Antibody Fv variants against an ABM domain-containing protein

The target is an ABM domain-containing protein from Actinomycetes.

Target sequence: MTVGFVAFHYPGPEHFEEFVGRVRTACEFVRTRPACLTAECWVTADGEAVVTTGRFESAEALKAAFAAARDSGVITERDEREHRPREFFTLLSR

Starting Fv, with heavy (H:) and light (L:) chains each numbered sequentially: VH: QVQLVQSGAEVKKPGASVKVSCKAFGYTFTSYDMHWVRQAPGQGLEWVGWIYPKSGTTNYAQKFQGRVTMTRDTSISTAYMELSRLRSDDTAVYYCARLPSFWSDESIWGQGTMVTVSS VL: DIQMTQSPSSVSASVGDRVTIACRASESTSSELNWYQQRPGKAPQLLIYAVILLQSGVPSRFSGSGSGTDFTLTINSLQPEDFATYYCQQNYRYPYTFGGGTKLEIK

This is the structural model for those sequences.
């Protein structure tokens, strides 16, 4: 069953463009993972958040891709450049 | 194989301190938060806090603020939790654990360390 | 802090029964809700994460459901090895918090 995800990151204003670059790199990595259908980087129109969206063929594939990204270092558990907690959602197709 | 191995049981008197260790095997120790969770005999699970081993940044439950210190030694992939000014209601099994996050489905727990506080 | 309230605190059931366990959060957990099984004398083991996703190796008779503040663990066709205590846990906001537990006793 196809699953989606969306994640919101709230980097501080002085780190924003650098953080967008790092998220774009993470998206490029995730796009190469098995069963990844899409992975894209966005910013909100008000300029407050960097957003990632994507789709995978299964929840298992989603979790495996993110574990690989964590092991490679393109994604970290914590980032001091963020001033608000991240928000994440797993999405189910309708 | 991924595992967390904790130090042995401790018996302490009220007012003393205890330091529990947790050695990680089979994964990149610095990449994941290490959580500490305790369980008093016959009771439920209570979150104590976490440490992020890469930076040493910590977050403690307010109940333990001022009495708990979490540290790590990245050269030996080991996390530590020290609890001071012990009292009898600190008697519990203390676990180190990796807990689920949005990015991970993994939950890995140490075997637990019994800490008994009695006069 | 997000308070997690589990009910019932205990339940007795027979092998083959369907059992449901409820967990209520004092505020939204944004789908960061997990279920653990703990056998006597052992560390907890993750069953379900993100409300509905089964951990690798967990039998399909376990399922999770719910949204917002109300969540349910369901065990279909209860087996003898399912005798344990079950905990819900939110990982949305610190401090992470667990429900009080539900002890499942097999008749």
């Amino acid at each position: 069953m196809t699953v989606g995800f969306v994640a919101f990151h709230y980097p501080g204003p002085e780190h924003f463009e650098e953080f967008v670059g790092r998220v774009r790199t993470a998206c490029e990595f995730v796009r190469t993972r098995p069963a990844c259908l899409t992975a894209e980087c966005w910013v909100t129109a008000d300029g407050e958040a960097v957003v990632t969206t994507g789709r995978f063929e299964s929840a298992e594939a989603l979790k495996a891709a993110f574990a690989a990204a964590r092991d490679s270092g393109v994604i970290t558990e914590r980032d001091e450049r963020e001033h608000r907690p991240r928000e994440f959602f797993t999405l189910l197709s309708r | 194989q991924v595992q967390l191995v904790q130090s042995g049981a401790e018996v302490k008197k009220p007012g003393a301190s205890v330091k529990v260790s947790c050695k990680a095997f089979g994964y990149t120790f610095t990449s994941y938060d290490m959580h500490w969770v305790r369980q008093a005999p016959g009771q439920g699970l209570e979150w104590v806090g976490w440490i992020y081993p890469k930076s040493g940044t910590t977050n403690y439950a307010q109940k333990f603020q001022g009495r708990v210190t979490m540290t790590r030694d990245t050269s030996i992939s080991t996390a530590y939790m020290e609890l001071s000014r012990l009292r009898s209601d600190d008697t519990a099994v203390y676990y180190c654990a990796r807990l689920p996050s949005f990015w991970s489905d993994e939950s890995i727990w140490g075997q637990g360390t019994m800490v008994t506080v009695s006069s | 802090d997000i308070q997690m309230t589990q009910s019932p605190s205990s339940v007795s059931a027979s092998v083959g029964d369907r059992v449901t366990i409820a967990c209520r959060a004092s505020e939204s957990t944004s789908s960061e809700l997990n279920w653990y099984q703990q056998r006597p004398g052992k560390a907890p083991q993750l069953l379900i994460y993100a409300v509905i996703l089964l951990q690798s190796g967990v039998p399909s008779r376990f399922s999770g459901s719910g949204s917002g503040t109300d969540f349910t663990l369901t065990i279909n066709s209860l087996q003898p090895e399912d005798f344990a205590t079950y905990y819900c846990q939110q990982n949305y906001r610190y401090p992470y918090t667990f429900g009080g537990g539900t002890k499942l006793e097999i008749k």

All structures and outcomes here are computed predictions, and no binding has been measured.

Round 1 makes the framework change L:Y49K, which scores far below the starting design. The tyrosine lies against target K63, whereas the lysine variant cannot be placed on the target with confidence. Trading an aromatic surface for a positive charge beside another lysine probably causes repulsion. The starting design remains the template, the best design so far and the basis for the next change.

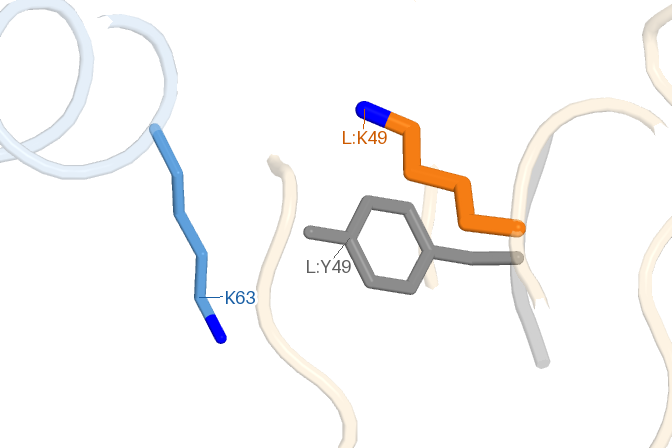
L:Y49K beside target K63, with the old side chain in gray, the new one in orange and the target in blue. Dashes in these pictures mark polar contacts in a single prediction; the text goes by what most predictions agree on, which may be fewer bonds.

In round 2, H:F102I in CDR-H3 comes out far ahead in the prediction. The phenylalanine rests on target F5 and F88, and its backbone hydrogen-bonds to K63. With isoleucine the binder shifts, and the side chain meets target R86 and F88. H:S101 gains a hydrogen bond to target E77, and L:S30 reaches target E87 and F88. H:Y32 loses its bond to target D71, but H:D33 moves clear of the like-charged target E77. The smaller, branched residue seems to permit a better overall seating. This variant becomes the template.

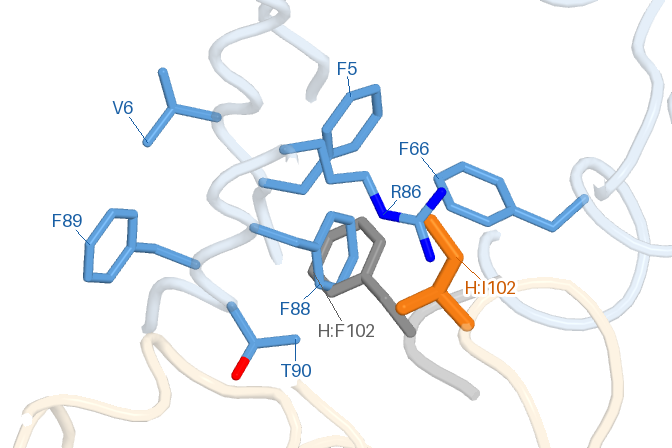
H:F102I among target residues including F5, F66, R86 and F88.

Round 3 introduces L:Q55D in CDR-L2, and the predicted effect is negative. The glutamine only grazes target K63, and the aspartate makes no lasting contact. An acid near a lysine might be expected to form a salt bridge, but this shorter side chain may not reach. The template keeps the glutamine.

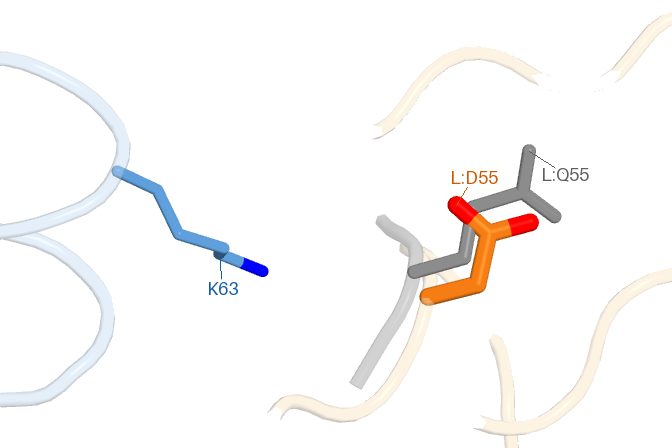
L:Q55D near target K63.

L:Y94D, the CDR-L3 change of round 4, is inferior by the score and is dropped. The tyrosine touches target R78 in the starting design, but in the current template it has no stable contact, nor does its replacement. Elsewhere, L:E32 loses a salt bridge to target R86, L:L53 moves from target K63 to T90, and H:W103 gains a hydrogen bond to the backbone of target T76. The cost therefore appears to be indirect.

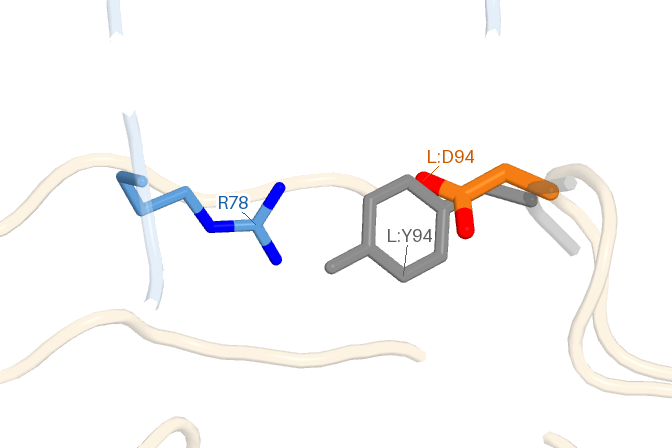
L:Y94D with target R78.

Round 5 tests H:S101Q in CDR-H3, which is predicted to diminish binding sharply. The serine hydrogen-bonds to target E77, while the glutamine variant yields no reliable model of the complex. Glutamine can also donate hydrogen bonds, so its greater length may be the difficulty. Serine stays.

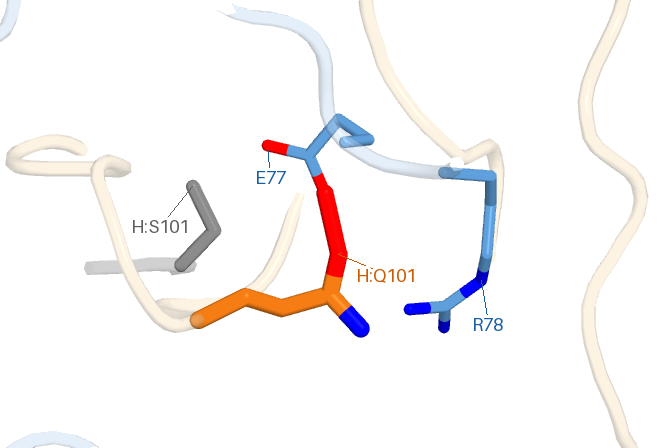
H:S101Q beside target E77 and R78.

Round 6 pairs H:W103V in CDR-H3 with L:Y92Q in CDR-L3, and the pair scores above the template. The tryptophan covers target F66, R70, I75 and E77. Valine gives up F66, which H:I102 now touches, but keeps the others, adds T76 and hydrogen-bonds through its backbone to R70. At L:92, the tyrosine's contact with target P85 and E87 gives way to a hydrogen bond from glutamine to the R86 backbone.

H:I102 and L:E32 lose their contacts with target R86, and L:S30 loses a hydrogen bond to the backbone of target F88. A closer fit of CDR-H3 and the new hydrogen bonds may outweigh these losses, although neither change can be credited alone. Both enter the template.

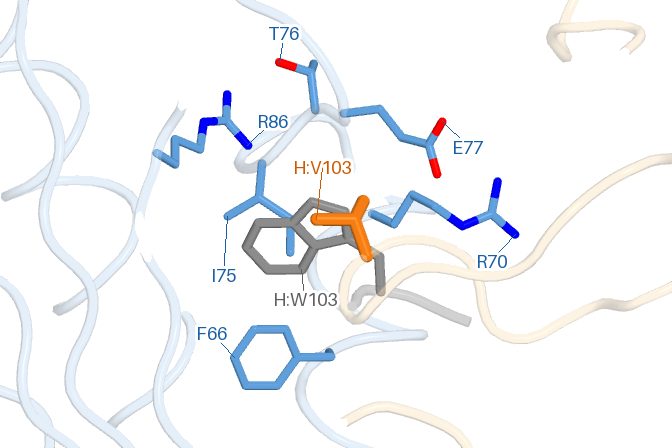
H:W103V with target F66, R70, I75, T76, E77 and R86.

In round 7, H:S104T in CDR-H3 is predicted to boost binding. Serine simply lies against target E77, whereas threonine forms a hydrogen bond with it. Both carry a hydroxyl, and the added methyl group may hold it in a better orientation toward the acid. The change is carried forward.

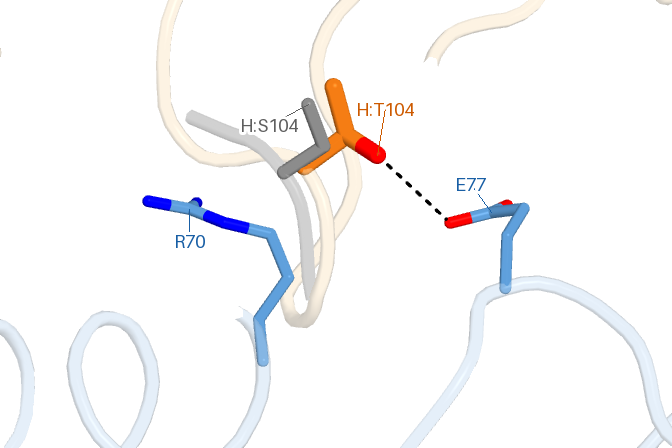
H:S104T near target R70 and E77.

Round 8 places L:A50Q in CDR-L2 and comes out far behind in the prediction. The alanine hydrogen-bonds to target T90 through its backbone. Glutamine also bonds to T90, but L:S31 loses its bond to that threonine's side chain. New heavy-chain contacts with target R70, R78 and R86 do not compensate. The longer residue plausibly crowds the spot where the light chain meets the target strand, and the template retains alanine.

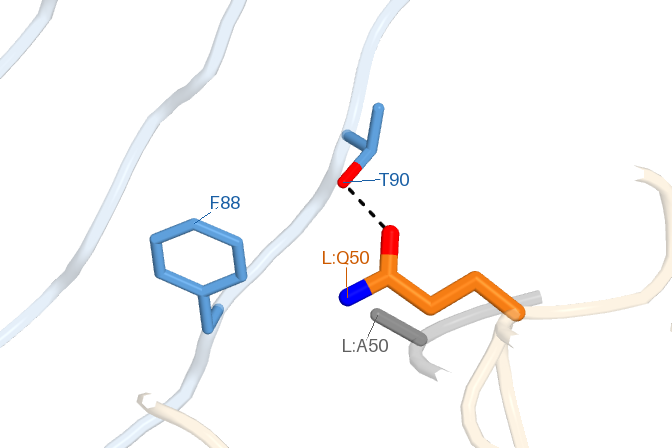
L:A50Q beside target F88 and T90.

Round 9 combines H:Y52F in CDR-H2 with H:V103G in CDR-H3, and the predicted effect is strongly negative. Phenylalanine settles against target R78, which the tyrosine only brushes. Glycine loses the valine's hold on target R70, I75, T76 and E77 and merely skims F66 and F88. The binder shifts, H:T104 loses its bond to target E77, H:I102 moves from target F66 to R86, and H:D33 comes against target E77 and R78. The missing valine side chain and a looser loop are likely causes, but the two changes are not tested separately. Neither is kept.

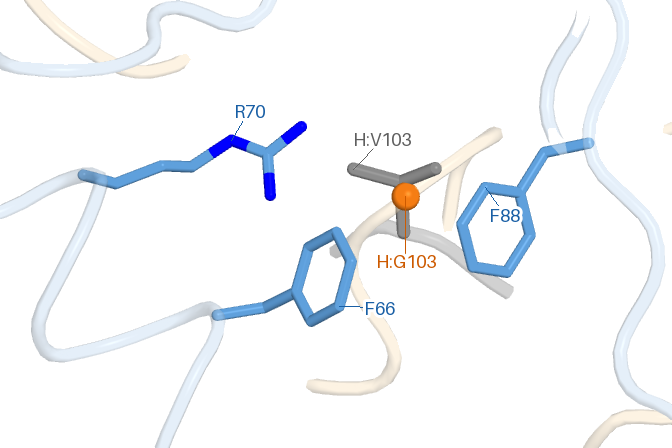
H:V103G with target F66, R70 and F88, the old binder overlaid on the new pose.

H:Y52R, in round 10, scores below the template. In place of the tyrosine's faint contact with target R78, arginine hydrogen-bonds to the R78 backbone and forms a salt bridge with E80. Contacts also appear from CDR-H1 to target R70 and from L:S30 to target F88. However, H:D33 loses its salt bridge to target R78, H:W50 no longer lies against that residue, and H:V103 loses its backbone bond to target R70. The new positive charge may displace R78 from partners that matter more. The tyrosine is retained.

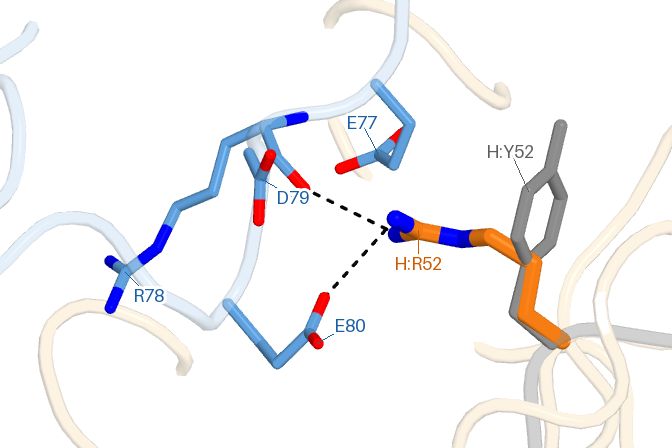
H:Y52R alongside target E77, R78, D79 and E80.

Round 11 makes H:V103F, which is predicted to diminish binding. Valine fits closely against target R70, I75, T76 and E77, while phenylalanine makes only glancing contact with these and with F66 and R86. The backbone bond to R70 disappears, as does the bond from H:T104 to target E77, although H:Y52 gains contact with target R78. The ring seems too bulky to let the loop sit close, so the template is unchanged.

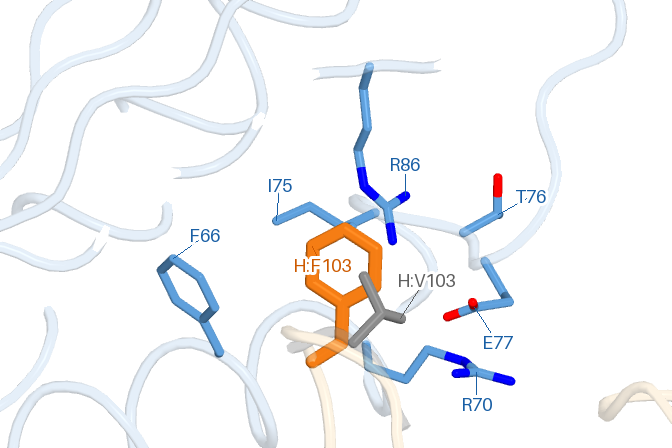
H:V103F among target F66, R70, I75, T76, E77 and R86.

In round 12, the CDR-L1 change L:S31D is far inferior by the score. The serine is closely tied to a target strand: its backbone pairs with that of F88, it rests on F89, and it hydrogen-bonds to both the backbone and side chain of T90. With aspartate, no dependable binding arrangement emerges. A carboxylate cannot donate a hydrogen bond as a hydroxyl does and is costly to bury, which may explain the result. The change is discarded.

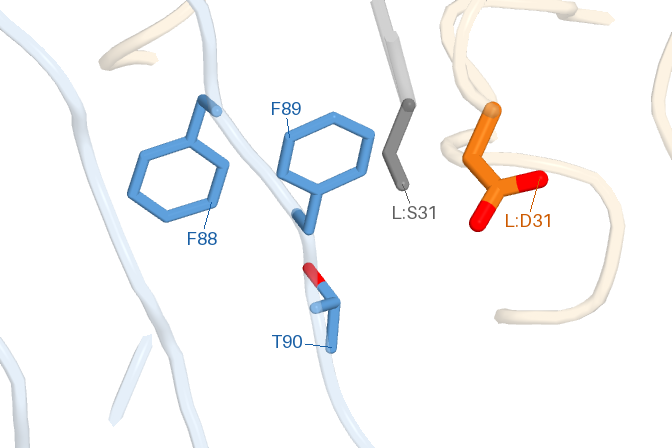
L:S31D beside target F88, F89 and T90.

Round 13 applies H:V103A and L:Y49A together, and the variant scores far below the template. H:A103 touches target F88 instead of the valine's site around R70 and E77, and L:A49 lacks the tyrosine's contact with target K63. The binder moves, breaking the salt bridge from H:D105 to target R70 and the hydrogen bonds from H:T104 to target E77 and from L:S31 to the side chain of target T90. Both original side chains may help to position the binder, though their shares cannot be separated. Both stay in the template.

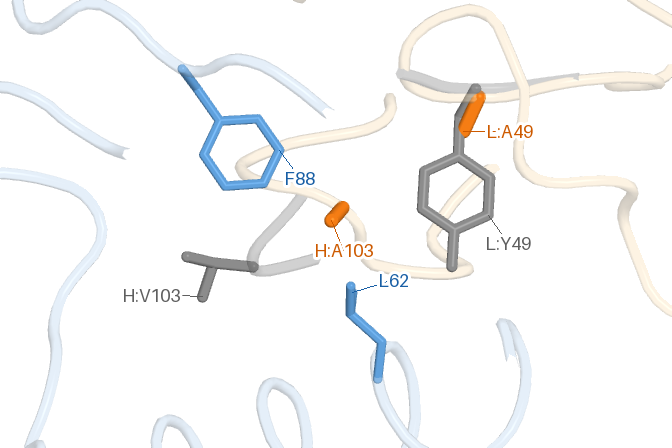
H:V103A and L:Y49A with target L62 and F88, the old binder overlaid on the new pose.

Round 14 joins L:I52S in CDR-L2 with L:Q92T in CDR-L3, with a large negative predicted effect. In the template, the isoleucine lies against target T90 and L92, and the glutamine bonds to the backbone of target R86. The variant's placement is too uncertain to assign contacts. Serine offers little hydrophobic surface and threonine has less reach than glutamine, so either or both could be responsible. Neither is adopted.

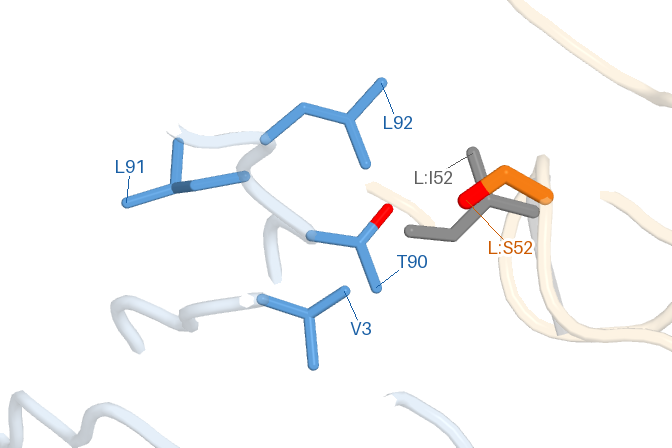
L:I52S with target V3, T90, L91 and L92, the variant overlaid on the template's pose.

In round 15, L:N91L in CDR-L3 comes out behind in the prediction and is set aside. Neither asparagine nor leucine touches the target consistently, yet H:T104 loses its hydrogen bond to target E77. The asparagine may support CDR-H3 from within the Fv, but the contacts do not establish this.

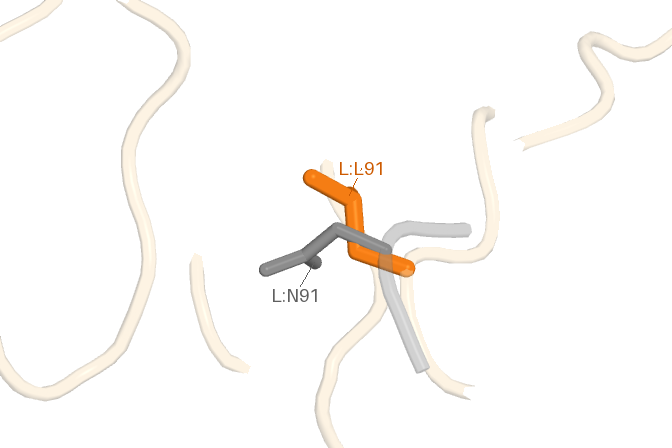
L:N91L, with no target residue near enough to be drawn.

The best design overall is the template from round 7, which carries H:F102I, H:W103V, H:S104T and L:Y92Q. It scores far above the starting design, and its interface is predicted with confidence.

Final sequence: VH: QVQLVQSGAEVKKPGASVKVSCKAFGYTFTSYDMHWVRQAPGQGLEWVGWIYPKSGTTNYAQKFQGRVTMTRDTSISTAYMELSRLRSDDTAVYYCARLPSIVTDESIWGQGTMVTVSS VL: DIQMTQSPSSVSASVGDRVTIACRASESTSSELNWYQQRPGKAPQLLIYAVILLQSGVPSRFSGSGSGTDFTLTINSLQPEDFATYYCQQNQRYPYTFGGGTKLEIK

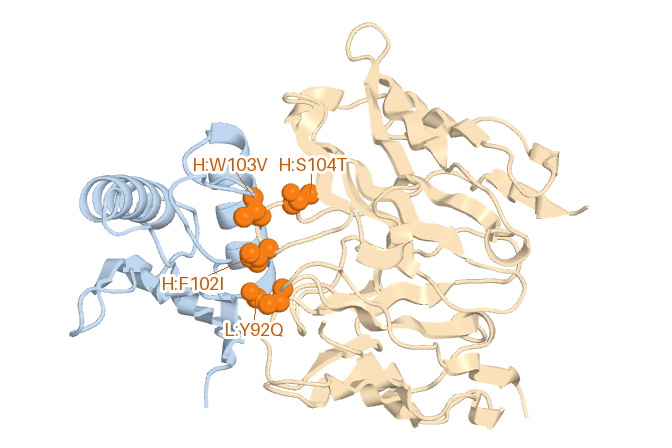
The final complex, with the target in pale blue, the binder in pale orange and side chains that differ from the start as orange spheres.

Against this target, the predictions favor a CDR-H3 built from compact side chains. Branched hydrophobic residues suit its center, with H:I102 on target F66 and F88 and H:V103 against target R70 and the loop from I75 to E77. Small hydroxyl residues on either side, H:S101 and H:T104, hydrogen-bond to target E77. Acids meet the target's arginines: H:D105 pairs with R70, L:E32 with R86, and H:D33 with R78, which also rests against H:W50.

In the light chain, the predictions favor small residues, L:S31 and L:A50, that hydrogen-bond along the target strand from F88 to T90. They are supported by hydrophobic L:I52 on target T90 and L92, aromatic L:Y49 on target K63, and polar L:Q92 reaching the backbone of target R86.

The modelled outcomes argue against lysine at L:49, aspartate at L:31, longer side chains at H:101 or L:50, and aromatic rings at H:102 or H:103. Very small residues at H:103 also fare poorly, though they are tested only alongside other changes. A new salt bridge that costs established contacts, as with arginine at H:52, is predicted to be a poor trade, and even residues with little direct contact, L:Q55, L:N91 and L:Y94, are favored over the replacements tried.